# Reshaping a nanobody against a DUF4031 domain-containing protein

The target was a DUF4031 domain-containing protein, or possibly one domain of it: MTVYIDPPAWPGHGRMWSHLVSDASFDELHAFAARLGVPRRAFERDHYDIPEHRYADAVRAGAVEVGSREVVRLLRAAGLRRRKGRAQRRSS

Its site combined a proline-rich segment with nearby loop, strand and helix residues. The binder began as this 116-residue nanobody: QLQLVESGGGLVQAGGSMRLSCAASGTISGYFVGWHRQAPGKQRELVAKIWRGEIYYDDSVKGRFTISRDNTKNTVYLQMNSLKVEDTAVYYCAAFDVKYTYQWYWGQGTQVTVSS

Backbone model:
């Protein structure tokens, strides 16, 4: 299980942003972000938004650098895992 | 520390082509590089980016613009074809150091004006 990050190329709120996403597990993603000191409110449904000044910390902590096409694919996969997990809980 | 200088901008008629160049003062082979643009009164927007051979284009330019790099010349290019009046903007070259400084370096910009 691996956590991935793209370089901070996405503008917003006067700064540049990255996406931090797991290939398999939201629990892994939350634990990784906690080790970085990134607050849970930075979590956006299936990933964390990481500001440019924290990018280096994420890479040093073991996030694998990926390009924009790969991060989009990873985000789509994470969104599918989230929706599947919600459907299973609702069908109890 | 890294200095970026854009060139190749100017006036072009709609439907025309233009190539922008971005000369870097040092080695950029490990940098995440891209082109941004800003039209008067608009926010700066990402146009295209390239890193480790992976390329991204904004939907508004996909199929018309091509980003490339020549690491032996420390130069990044933006080939712009089928230009539209809406492409009129100042174009900025940008590079992010993913290894040492973790900072964006920006060029001064080059004006591209597309007339109908």
């Amino acid at each position: 299980m691996t956590v991935y990050i793209d370089p901070p190329a996405w503008p917003g709120h006067g700064r540049m942003w990255s996406h931090l996403v797991s290939d398999a597990s939201f629990d892994e993603l939350h634990a990784f972000a906690a080790r970085l000191g990134v607050p849970r409110r930075a979590f956006e449904r299936d990933h964390y938004d990481i500001p440019e000044h924290r990018y280096a910390d994420a890479v040093r902590a073991g996030a694998v650098e990926v390009g924009s096409r790969e991060v989009v694919r990873l985000l789509r996969a994470a969104g599918l895992r989230r929706r599947k997990g919600r459907a299973q809980r609702r069908s109890s | 520390q890294l200095q970026l200088v854009e060139s190749g901008g100017g006036l072009v008629q709609a439907g025309g082509s233009m190539r922008l160049s971005c000369a870097a003062s040092g080695t950029i082979s490990g940098y995440f590089v891209g082109w941004h643009r800003q039209a008067p009164g608009k926010q700066r927007e990402l146009v295209a980016k390239i890193w480790r051979g992976e390329i991204y284009y904004d939907d508004s330019v996909k199929g018309r613009f091509t980003i490339s790099r020549d690491n032996t010349k420390n130069t990044v290019y933006l080939q712009m074809n089928s230009l539209k009046v809406e492409d009129t903007a100042v174009y900025y070259c940008a590079a992010f150091d993913v290894k040492y400084t973790y900072q964006w370096y920006w060029g001064q910009g080059t004006q591209v004006t597309v007339s109908s």

Numbering runs sequentially along each chain, rather than by an antibody scheme. The binder's CDR1 and CDR3 loops covered target P7, P8, A9, M16, Y55 and A56, while CDR2 met target P7, A9, W10 and the stretch from E65 to E70.

All structures and binding effects here were computed predictions, not experimental findings. Each mutant was compared with its parent, the best design up to that point. Residues belong to the binder unless marked as the target's.

## E54L and Y102I

E54L with Y102I was expected to weaken the complex. In CDR2, E54 had hydrogen-bonded to the backbone of target R69 and E70, which leucine's side chain cannot do. In CDR3, Y102 had rested against target Y55 and A56. The mutant could not be placed reliably, so its contacts were unknown.

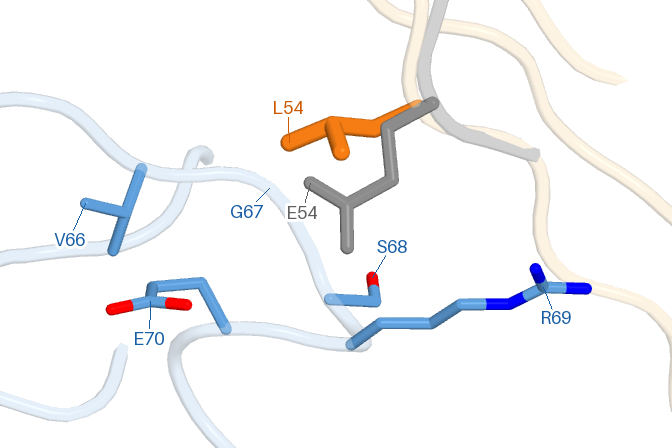
E54L overlaid on the parent's pose near target V66 to E70, with the old side chain gray, the new one orange and target residues blue. Throughout, dashed lines are the polar contacts of just the one model drawn; the text follows the consensus of the predictions, so the two can differ.

## E54M and Y102G

Introducing E54M and Y102G decreased predicted affinity. No dependable binding geometry emerged, but methionine lacks glutamate's hydrogen-bonding oxygens, and glycine has nothing to replace the tyrosine ring. Either loss could have mattered.

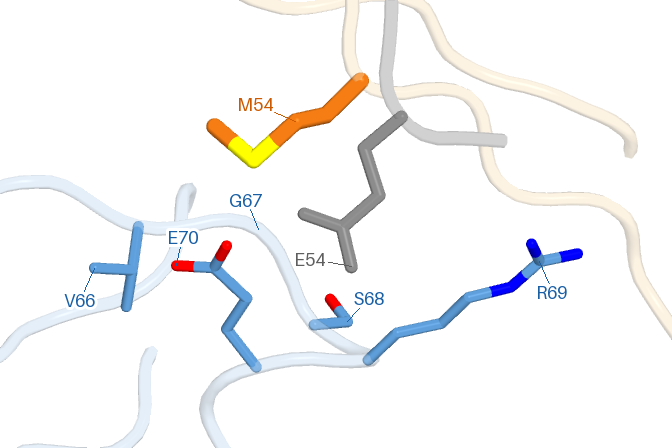
E54M beside target V66 to E70.

## F32Y and V98I

The modelled effect of F32Y with V98I was a reduction in binding. F32 in CDR1 had touched target P7 and A9, and V98 in CDR3 shared that proline. Both replacements added bulk and may have crowded it, though the mutant's placement was uncertain.

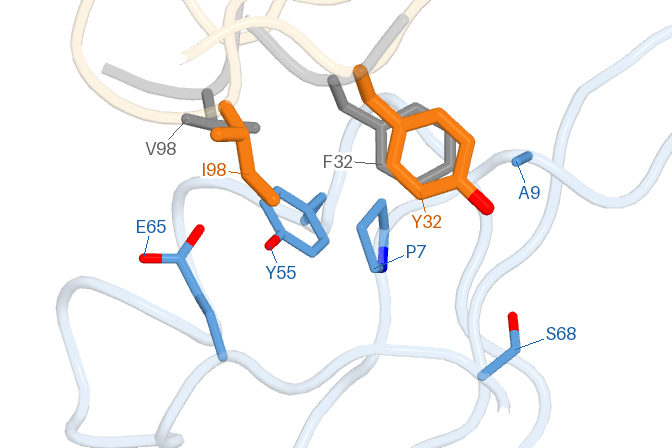
F32Y and V98I with target P7, A9, Y55, E65 and S68.

## R52K and W104F

The R52K and W104F mutant was predicted to bind on par with the parent, which was kept. Lysine lost a marginal CDR2 contact with target E65. In CDR3, phenylalanine still met target P8 and M16, but lost tryptophan's contact with target A9 and its hydrogen bond to the target P8 backbone, suggesting that bond was dispensable.

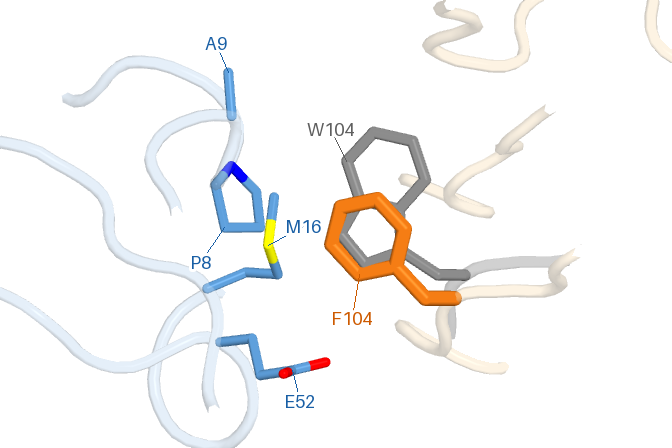
W104F among target P8, A9, M16 and E52.

## R52S and Y102I

R52S with Y102I was expected to loosen the complex. The new contacts were unresolved. Since R52 had only grazed target E65, losing the flat Y102 ring against the target helix seemed the likelier cause.

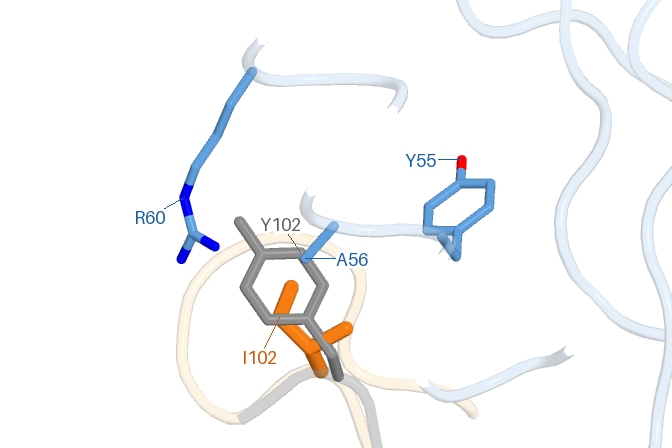
Y102I overlaid on the parent's pose near target Y55, A56 and R60.

## W51R and W104F

Introducing W51R and W104F lowered computed affinity and left the binding geometry unsettled. The broad ring of W51 in CDR2 had spanned target P7, E65, V66 and G67. Because W104F had been tolerated in another pairing, suspicion fell on the flexible, charged arginine.

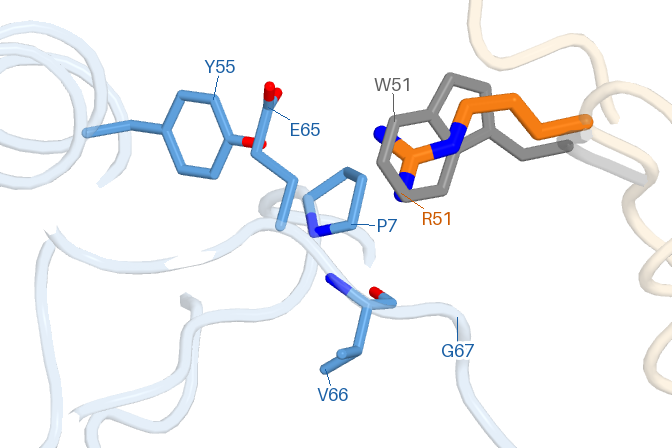
W51R overlaid on the parent's pose near target P7 and E65 to G67.

## Y56I and V98T

The predicted effect of Y56I with V98T was an improvement in binding, and this mutant became the parent. In CDR2, Y56 had touched target W10 and S68, whereas isoleucine lay against target R69, perhaps suiting the nonpolar stem of that arginine. Threonine traded valine's contact with target P7 for a faint one with target E65. Neither replacement could be credited alone.

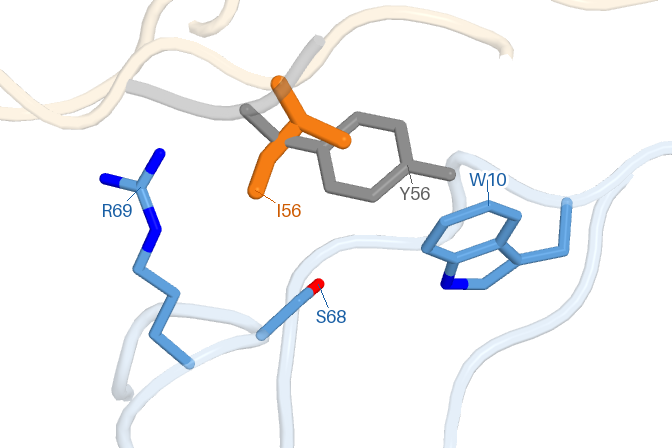
Y56I with target W10, S68 and R69.

## W51Q and F96L

The W51Q and F96L mutant was modelled as binding far more weakly than its parent. F96 in CDR3 had contacted target P8 and Y55. No trustworthy arrangement emerged, but aromatic faces stack well against prolines, and removing two probably cost close packing around target P7 and P8.

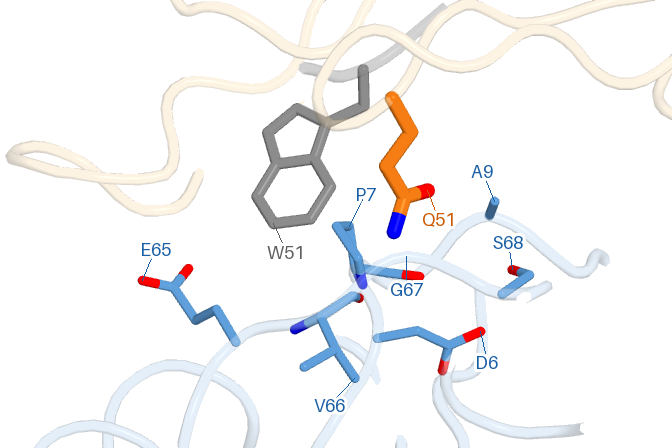
W51Q overlaid on the parent's pose near target P7, A9 and E65 to S68.

## F32L and T101S

F32L with T101S was expected to strengthen the complex greatly, and both were carried forward. Leucine touched target P7 and A9 as phenylalanine had, while CDR3 position 101 made no lasting contact before or after. Elsewhere, T98 gained a contact with target P7. The smaller leucine may have let the loops settle closer, but the contacts did not fully explain so large a gain or separate the replacements.

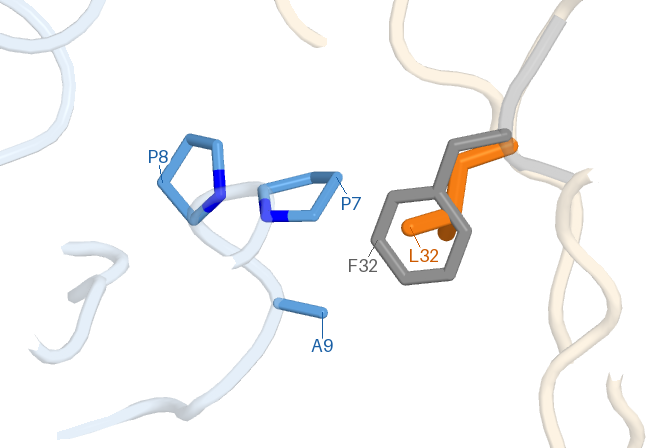
F32L beside target P7, P8 and A9.

## I55L and Y102W

Introducing I55L and Y102W left predicted affinity about the same, so neither was kept. CDR2 position 55 still only brushed target R69, and K49 gained a contact with target W10. Tryptophan covered target Y55 and A56 as tyrosine had, suggesting room for another aromatic ring type.

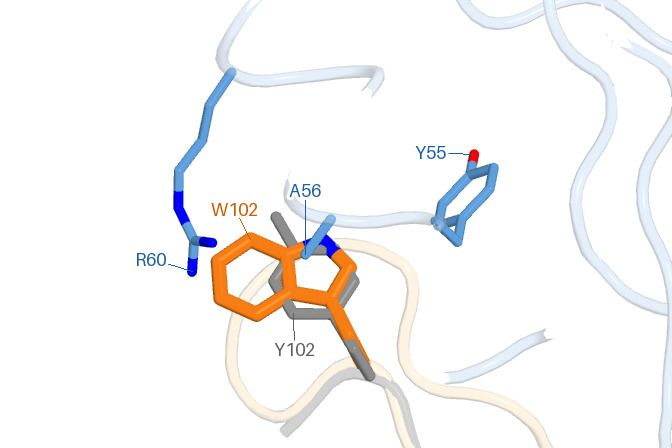
Y102W with target Y55, A56 and R60.

## E54Y and I56L

The computed effect of E54Y with I56L was a large reduction in binding. In this parent, E54 hydrogen-bonded to the backbone of target S68 and R69, and I56 touched both residues. A bulky ring and altered branching may have spoiled that fit, though the new contacts could not be established.

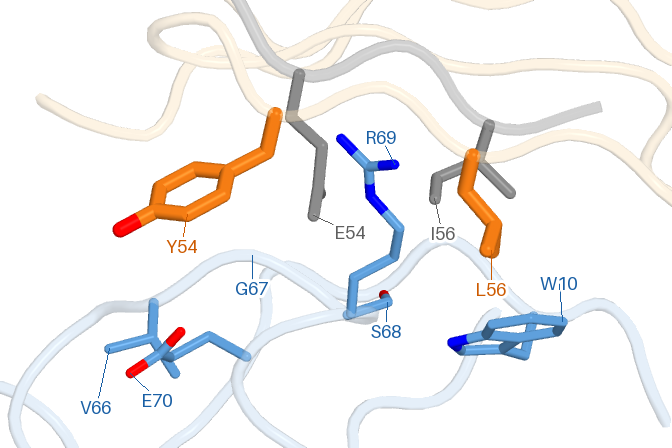
E54Y and I56L near target W10 and V66 to E70.

## W51Y and Y102R

The W51Y and Y102R mutant was predicted to bind far more weakly, with no clear orientation on the target. Tyrosine offered less surface than W51, and arginine put a charge where a ring had met target Y55 and A56. Either could have been responsible.

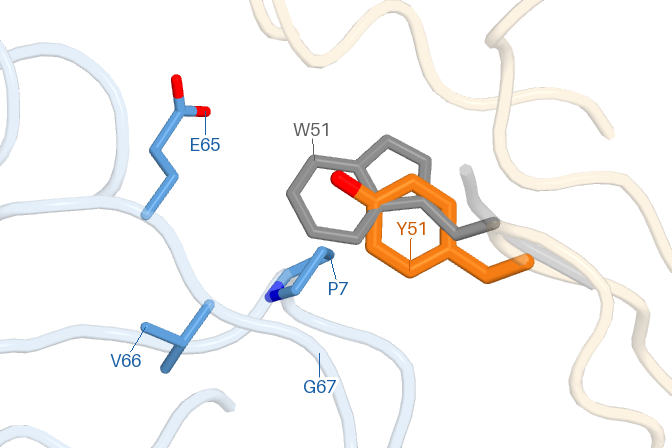
W51Y with target P7 and E65 to G67.

## R52Q and I55L

R52Q with I55L was expected to leave the complex about as stable, and the parent stayed. Glutamine lost the slight contact with target E65, while L55 made a backbone hydrogen bond with target R69. K49 also reached target W10, and E54 leaned against target S68, yet these additions brought no evident benefit.

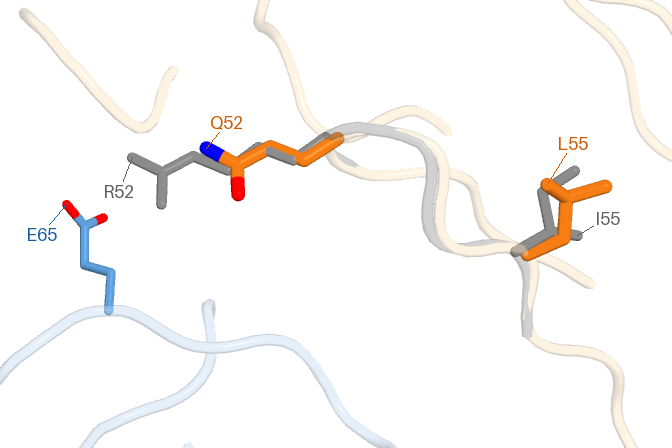
I55L and R52Q with target E65.

## I56Y and Y102G

Introducing I56Y and Y102G sharply decreased modelled affinity. The restored tyrosine touched target W10 instead of target S68 and R69. Glycine gave up target Y55 and A56 and merely skimmed target E52. New contacts from E54 to target S68 and W104 to target E52 apparently could not compensate.

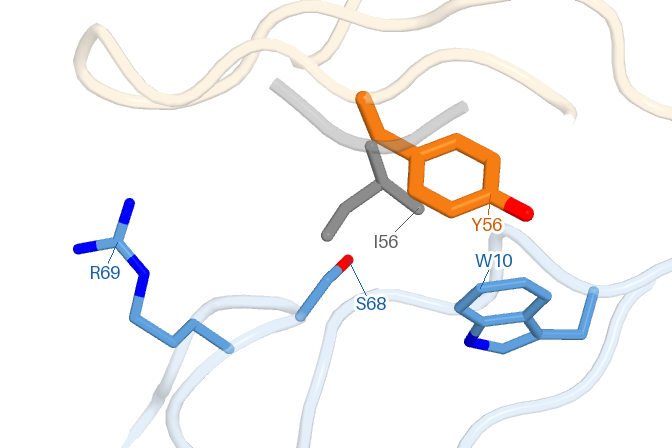
I56Y beside target W10, S68 and R69.

## E54H and F96I

The predicted effect of E54H with F96I was a steep reduction in binding. The mutant's position was uncertain, but it lacked both the carboxylate that had bonded to the target backbone and the ring that had met target P8 and Y55.

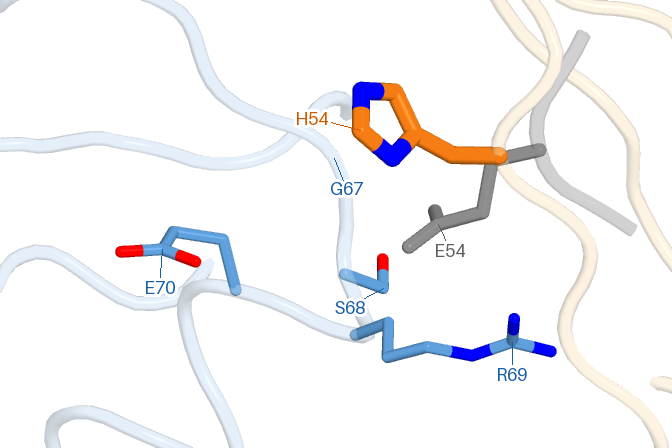
E54H near target G67 to E70.

## E54N and W104M

The E54N and W104M mutant had far weaker computed binding than the parent. Asparagine, shorter and neutral, reached only target G67 and lost the backbone hydrogen bonds. Methionine retained target P8 and M16, as the tolerated phenylalanine had earlier, which pointed tentatively to position 54.

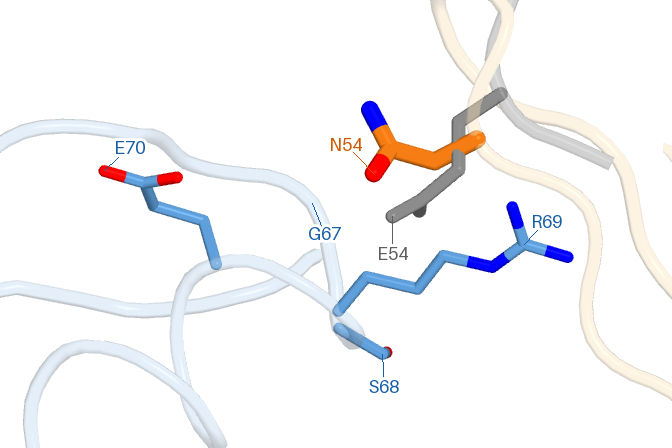
E54N beside target G67 to E70.

## K49V and E54K

K49V with E54K was expected to weaken the complex greatly. In CDR2, valine lost K49's contact with target A9 and hydrogen bond to target S68. K54 only grazed target G67, its positive charge probably ill suited to the neighborhood of target R69. H36 and L46 gained contacts with target A9, and I56 with target W10, seemingly to little avail.

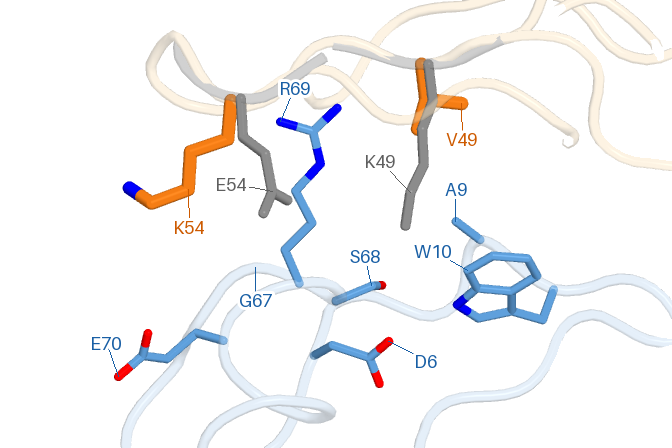
E54K and K49V with target A9, W10 and G67 to E70.

## E54Q and Y102F

Introducing E54Q and Y102F decreased predicted affinity. The contacts did not explain why: glutamine kept the backbone hydrogen bonds, and phenylalanine still met target Y55 and A56. Glutamate's charge may have mattered, since backbone amides at the start of a helix, as at target S68 and R69, favor an anion. The lost tyrosine hydroxyl was another possibility.

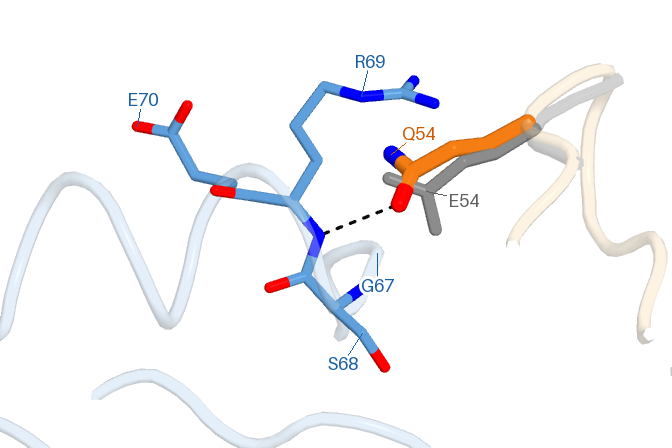
E54Q with target G67 to E70.

## I55L and F96D

The modelled effect of I55L with F96D was a large reduction in binding, with no reliable structure for the complex. I55L had appeared in two neutral mutants, so the likelier cause was charged aspartate replacing a nonpolar ring beside target P8 and Y55.

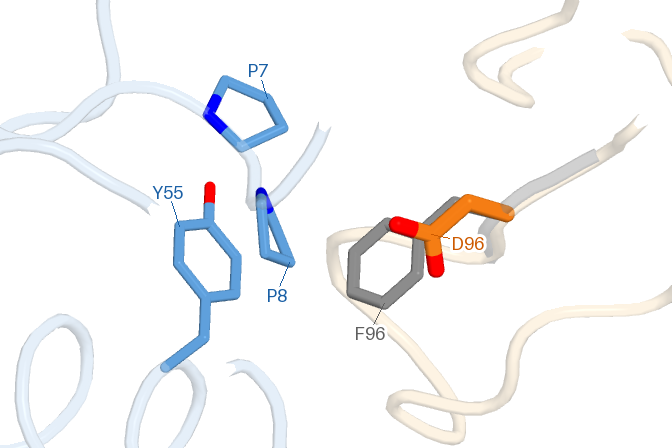
F96D overlaid on the parent's pose near target P7, P8 and Y55.

## The resulting design

The best design carried F32L, Y56I, V98T and T101S, and was predicted to bind far better than the start: QLQLVESGGGLVQAGGSMRLSCAASGTISGYLVGWHRQAPGKQRELVAKIWRGEIIYDDSVKGRFTISRDNTKNTVYLQMNSLKVEDTAVYYCAAFDTKYSYQWYWGQGTQVTVSS

Its interface was modelled with confidence and extended to the framework, where H36, L46 and W106 touched target P11, W10 and M16, respectively.

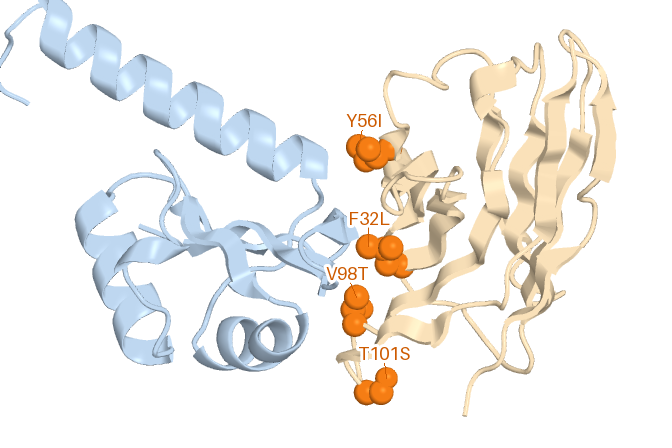
The whole final complex, with the target pale blue, the binder pale orange and side chains that differ from the start as orange spheres.

## What this target wants from a binder

Because replacements came in pairs, preferences at single positions remained inferences. The predictions favored aromatic rings around the target's prolines and the helix bearing target Y55: W51, F96, tyrosine or tryptophan at 102, and tryptophan or phenylalanine at 104. Near target S68 and R69, they favored the hydrogen bonds of K49 and especially E54, as every mutant lacking that glutamate fared worse.

Around these anchors, the predictions preferred modest side chains, I56 together with T98 and L32 together with S101, while positions 52 and 55 appeared more permissive. They disfavored removing the acid at 54, adding bulk at 32 and 98 together, and exchanging the rings at 51, 96 or 102 for small, aliphatic or charged side chains.